Mutating a minibinder against an IS200-like transposase domain

The target is a transposase IS200-like domain-containing protein, a relative of enzymes that move DNA segments within genomes. Its site consists of a β-strand with backbone available for pairing, flanked by helices and loops bearing both aromatic and acidic side chains. Every structure and binding effect described here is computed, not measured.

Target sequence: MANTYIQLYVHIVFSVKARHALIPKRHKTELHQYITGIITKRKQKVIQINSMPDHIHILIGMTPGIALSDLVQSIKIGSTRFINRQGWIAGKFQWQEGFGAFSYSRSQLNTVAAYIENQEEHHSRQTFHEEYLEFLKRFNIPYDAKYVFDLEAPLESPRR

Starting binder, 90 residues: DDEVERIFDALVGNSRLFSRRSRRRMRRSFRRSLRRNRRRARRAGIDPSDFRPTFEYRLREGGALYRIPLVIFANAGELQAALFIRRRRR

Modelled complex:
């Protein structure tokens, strides 16, 4: 076998930093188009993208040429500048530091893409925090509070 | 072996977020961890298809502390990975 090329299919997830500066629903299609442009400029393929006000899902086909963490940084920097420049929100938009990424086989792509497309329906019954924990469990990733996104987390609960 | 290292490089090992020195140290640490995990799996009689090496690296870069947990595992004969990067400023 002469070809040692790696094709990765990666589902990327990260959240907005502050609840007072969320992704406006009216502008999400324009945001998704802008982010698609960033990814395509880096010669990577967007398979599906969707967002909720507090987080974003991106499914990509990746090839060598840029590390995933560098690509995610480019997305965060470029989209942050874009959102703030548009004046869509009253405050300053920021993404939370860090991200989760989960790879899939080619045979799983249609299921994952449909999941991403239907985010509004999915979150009618589930928070992003709950969703993220389920991903960690599904992939057998050990976790604690340090690894879980804390979307302005319900404050460190005094009750715990 | 070579595929696992290529996945590591594609996800984080070739990242421009880190200096060349930091990348080299992280790659050396990853390779040591991979060898240790393979030895443990062989001693335990674990099927290579169930091999799930967990790697976590911590480093300071540019005034920030990074934690980089990475899991690479086989699923239906294909390698899959999960990566979580946390960054905290000092």
């Amino acid at each position: 076998m002469a070809n040692t090329y790696i094709q990765l299919y990666v589902h990327i997830v990260f959240s907005v930093k502050a609840r007072h500066a969320l992704i406006p629903k009216r502008h999400k299609t324009e945001l998704h188009q802008y982010i698609t442009g960033i990814i395509t400029k880096r010669k990577q393929k967007v398979i599906q993208i969707n967002s909720m006000p507090d987080h974003i899902h991106i499914l990509i086909g990746m090839t060598p040429g840029i590390a995933l963490s560098d690509l995610v940084q480019s997305i965060k920097i470029g989209s942050t500048r874009f959102i703030n420049r548009q004046g869509w929100i009253a405050g300053k938009f920021q993404w939370q530091e860090g991200f989760g990424a989960f790879s899939y086989s080619r045979s799983q792509l249609n299921t994952v893409a449909a999941y991403i497309e239907n985010q509004e329906e999915h979150h009618s019954r589930q928070t992003f925090h709950e969703e993220y924990l389920e991903f960690l469990k599904r992939f057998n990733i050990p976790y604690d509070a340090k690894y879980v996104f804390d979307l302005e987390a319900p404050l460190e609960s005094p009750r715990r | 072996d070579d595929e696992v290292e290529r996945i590591f490089d594609a996800l984080v090992g070739n990242s421009r977020l880190f200096s060349r020195r930091s990348r080299r140290r992280m790659r050396r640490s990853f390779r040591r961890s991979l060898r240790r995990n393979r030895r443990r799996a062989r001693r335990a009689g674990i099927d290579p298809s169930d091999f799930r090496p967990t790697f976590e690296y911590r480093l300071r870069e540019g005034g920030a502390l990074y934690r980089i947990p990475l899991v690479i595992f086989a699923n239906a004969g294909e390698l899959q990975a999960a990566l979580f990067i946390r960054r905290r400023r000092r």

In the starting model, the binder's third strand pairs with the target strand running from F99 to S103. The binder's first helix and the following loop meet target L68, S69 and D70, while its second strand lies against target F139, I141 and Y147. Mutations always refer to the binder, and each candidate is compared with the incumbent, the best design so far.

The first candidate combines D2E, S15N, F84L and I85Y, and is predicted to bind far worse. Originally, S15 hydrogen-bonds to target S69 and D70, F84 fills a hydrophobic patch including target F102, Y132, L136 and I141, and I85 pairs with target F99; D2 has no lasting contact. The mutant cannot be placed reliably on the target. A smaller leucine could underfill the patch and a tyrosine could crowd the strand, but no single mutation can be blamed.

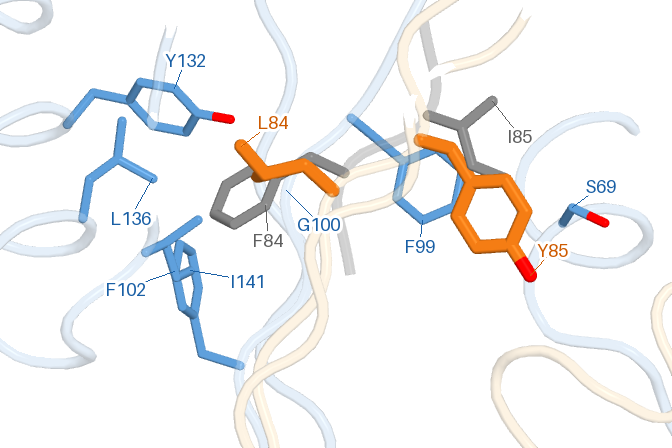
F84L and I85Y near target S69, F99, F102, Y132 and I141, with old side chains gray, new ones orange and target residues blue. These views use one predicted model apiece and draw its polar contacts as dashes; the text goes by what most predictions agree on, which may be fewer bonds.

R6A with P48D leaves predicted binding about the same. In the first helix, alanine touches target I6 as arginine did, and loop position 48 stays clear of the target. The long arginine side chain appears dispensable, but the starting design remains the incumbent.

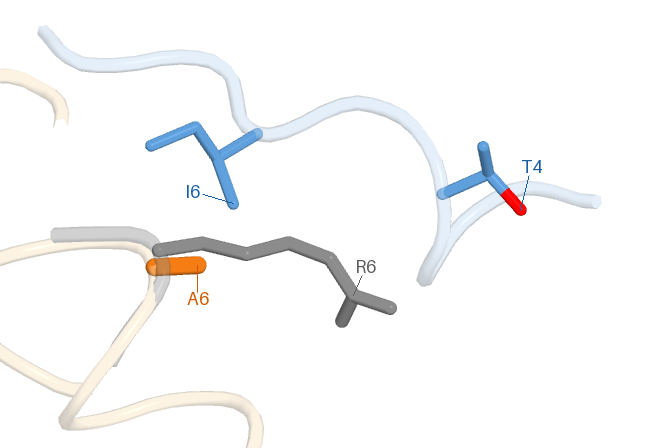
R6A beside target T4 and I6.

For E3L, V71N, F84Y and R89Q together, the predicted effect is strongly negative. E3 had rested against target I6, V71 against target I141, and R89 only grazed target E97. No dependable bound arrangement emerges. Both V71N and F84Y bring polar groups to hydrophobic contacts, a plausible cost, although neither is tested alone.

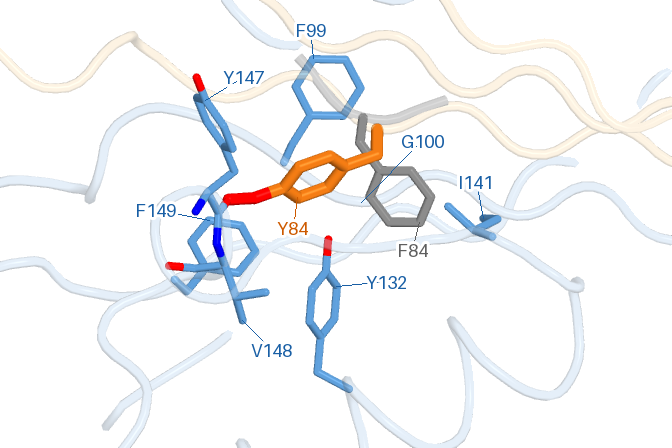
F84Y among target F99, Y132, I141, Y147 and V148.

N14D is predicted to diminish binding. This residue at the end of the first helix only brushes target A67 and D70, before and after. A new negative charge near D70 may be repelled, and a salt bridge gained between binder R88 and target D150 evidently does not compensate.

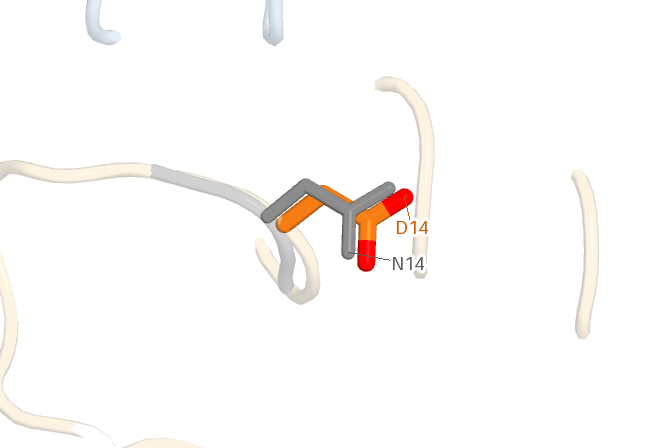
N14D, with no target residue close enough to be drawn.

The candidate carrying L17Y, V71M, A82S and R87Y is predicted to bind much worse. In the incumbent, loop residue L17 lies against target S69 and Q73, V71 and A82 share target I141, and R87 forms a salt bridge with target E97. Tyrosine cannot keep that charge pair, and serine makes a nonpolar contact polar. The mutant's position is too uncertain to show which change matters.

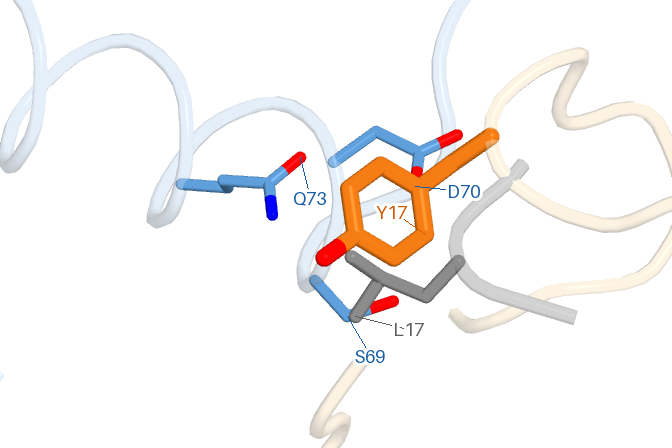
L17Y, overlaid on the incumbent's pose, near target S69, D70 and Q73.

L11N alone is predicted to diminish binding sharply. L11, in the first helix, sets its side chain against target L68 and hydrogen-bonds through its backbone to target S69. Asparagine is similar in size but polar, and the model no longer settles on a binding mode. The leucine pair probably anchors this end of the interface.

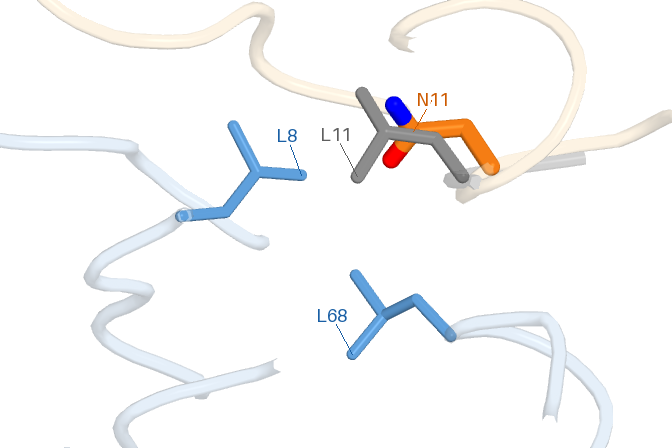
L11N, overlaid on the incumbent's pose, near target L8 and L68.

With L11E, the predicted effect is again strongly negative, and the complex is again poorly defined. Glutamate would have to shed water from its charge to take leucine's place against target L68. As with asparagine, the likely cost is the loss of a hydrophobic contact.

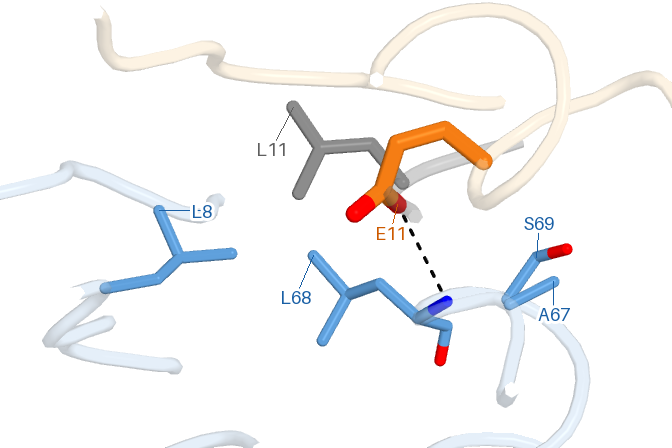
L11E near target L8, A67, L68 and S69.

A10E with L11K is predicted to bind far worse, with no trustworthy placement. A10 had made a backbone hydrogen bond to target L68, and its replacement confounds the comparison. Still, neutral, acidic and basic polar residues at position 11 have all fared badly, which points to a need for nonpolar character there.

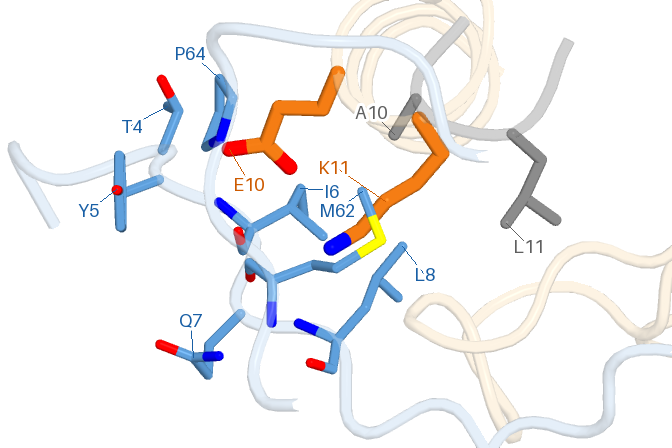
A10E and L11K, overlaid on the incumbent's pose, near target I6, L8, M62 and P64.

A76G with I85M is predicted to boost binding greatly. Methionine keeps isoleucine's backbone pairing and side-chain contact with target F99, and also reaches target S69. Its flexible, unbranched chain may fit this space better. Position 76 has no lasting target contact either way, though glycine could ease the turn leading into the third strand, so the credit cannot be divided. Binder Q80 loses a hydrogen bond to the backbone of target S103, and F84 loses contact with target G100. This candidate becomes the incumbent.

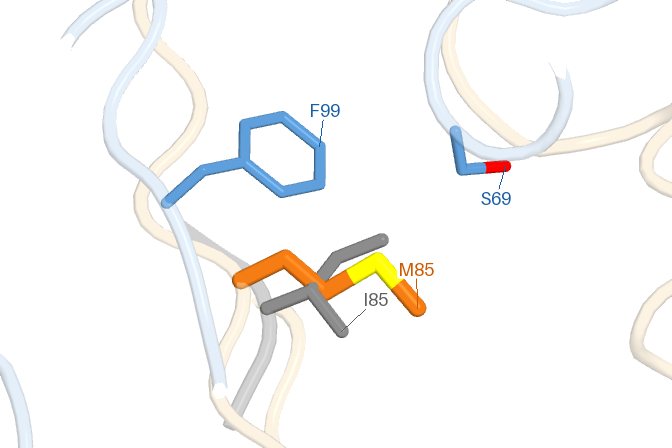
I85M beside target S69 and F99.

The predicted effect of E56K is positive. Neither residue holds a steady target contact from this position in the first strand, so contacts do not explain the gain. One possibility is that a positive charge better suits the nearby acidic part of the target, which includes D144 and D150. K56 is carried forward with G76 and M85.

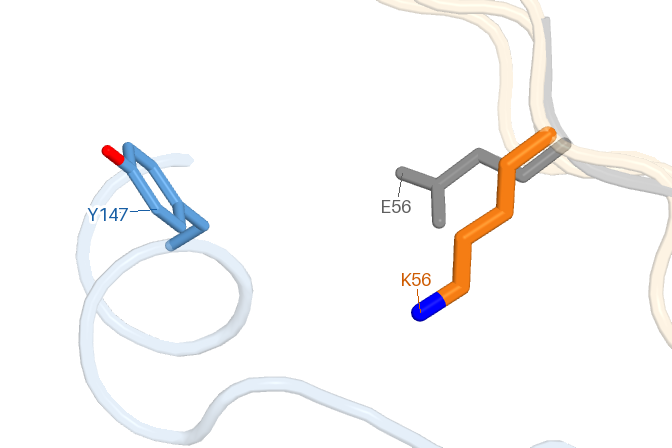
E56K near target Y147.

N75Q makes no appreciable difference to predicted binding. The longer amide, in the second strand, exchanges a glancing contact with target Q108 for an equally faint one with target N140. The incumbent stays.

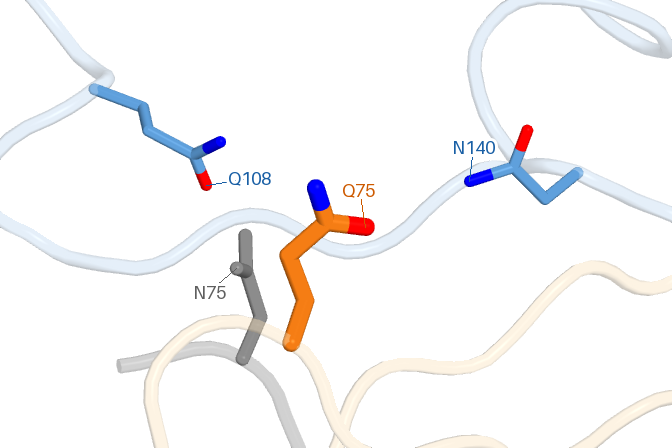
N75Q near target Q108 and N140.

D9F with A81V is predicted to bind far worse. Position 9 in the first helix still only skims target A67, and valine keeps alanine's backbone hydrogen bonds to target S103. Binder E78 and R87 even gain contact with target S105 and E97, respectively. The contacts leave the loss unexplained, though an exposed phenylalanine or a crowded valine could contribute.

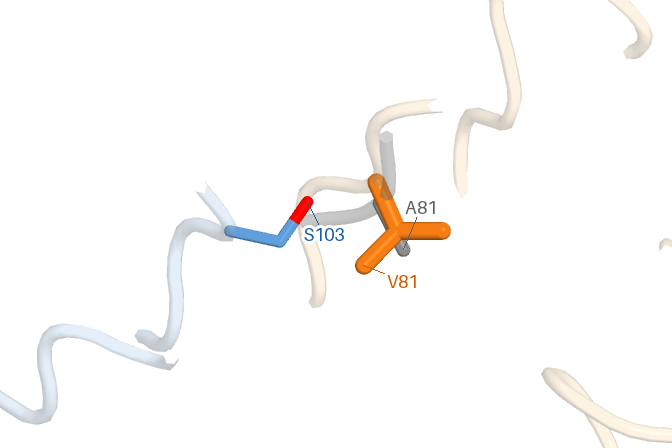
A81V beside target S103.

Together, I7V, V71R, Q80H and A81G are predicted to diminish binding greatly. I7 had lightly touched target I6 and L8, V71 lay against target I141, Q80 hydrogen-bonded to target Q108, and A81 paired with target S103. The mutant has no reliable docking arrangement. Arginine puts a charge at a hydrophobic contact and glycine tends to loosen a strand, but their effects are not separated.

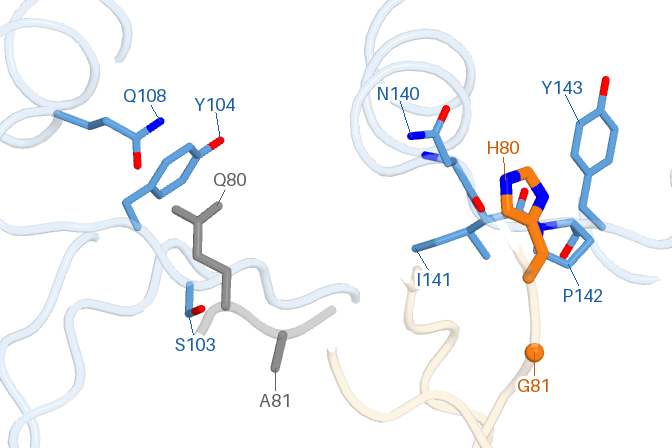
Q80H and A81G, overlaid on the incumbent's pose, near target S103, Y104 and Q108.

The combination of R6A, P69E, V71I and N75Q is predicted to bind better. A6 retains only a faint contact with target I6, while the second strand engages the target differently. E69 touches target Y147, which proline did not, despite lying near the like charge of target D144. I71 meets target P142 instead of I141, and Q75 now hydrogen-bonds to the backbone of target F139.

Elsewhere, binder R67 gains a salt bridge with target D150, Q80 recovers its bond to target S103, F73 moves from target F139 to P142, and F84 leaves target L136 and I141. Because R6A and N75Q were in neutral candidates earlier, removing a proline from the strand or enlarging residue 71 may matter more, although the mutations could act jointly. All four enter the incumbent.

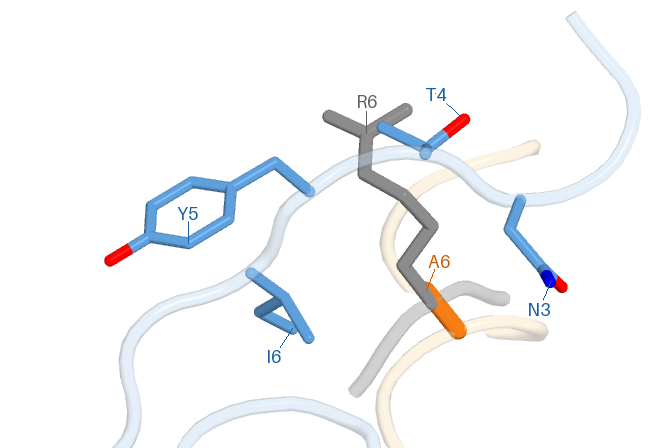
R6A near target N3, T4, Y5 and I6.

R90Q leaves predicted binding essentially unchanged and is not kept. Neither side chain at the binder's C-terminus engages the target steadily, so this charge seems to contribute little.

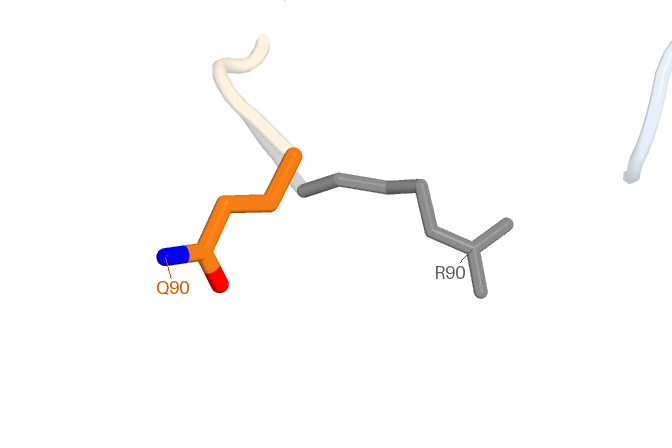
R90Q, with no target residue near enough to appear.

For R40A with K56V, the predicted effect is roughly neutral. Position 40, in the second helix, has no lasting target contact. K56, which in the incumbent now forms a salt bridge with target D144 and lies against target Y147, gives way to a valine that merely grazes Y147. The bridge from binder R67 to target D150 also disappears. These charge pairs thus seem dispensable, and the earlier gain from E56K may owe more to removing glutamate than to adding lysine. The incumbent stands.

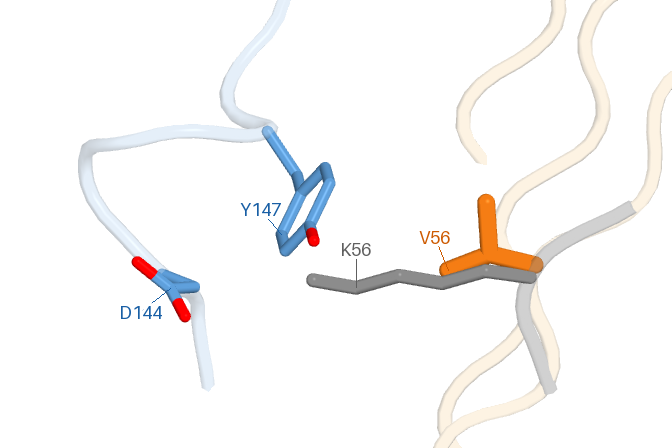
K56V near target D144 and Y147.

The best design carries R6A, E56K, P69E, V71I, N75Q, A76G and I85M. It is predicted to bind far better than the starting design, and its interface is modelled with confidence.

Final binder: DDEVEAIFDALVGNSRLFSRRSRRRMRRSFRRSLRRNRRRARRAGIDPSDFRPTFKYRLREGGALYRIELIIFAQGGELQAALFMRRRRR

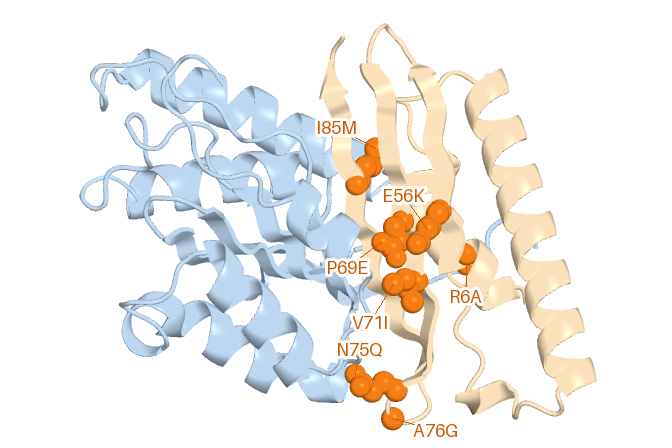
The final complex, with the target pale blue, the binder pale orange and side chains that differ from the start as orange spheres.

The predictions favor a binder whose residues 81, 83 and 85 pair through the backbone with target S103, A101 and F99. Along that strand, the best model has alanine at 81, methionine at 85 reaching target S69 and F99, and phenylalanine at 84 among target F102, Y132, Y143, V148 and L151. The clearest side-chain preference is for a hydrophobic residue such as leucine at binder position 11, against target L68, supported by a loop that hydrogen-bonds to target S69 and D70. Nonpolar residues at binder positions 71 and 73 cover target P142, and basic residues complement target E97, D144 and D150, though not every salt bridge appears necessary.

The predictions disfavor polar residues at binder position 11, aspartate at 14 and glutamate at 56. Replacing A81 or F84, or making position 71 polar, also accompanies large predicted losses, but only in combination with other mutations, so those cautions are less certain.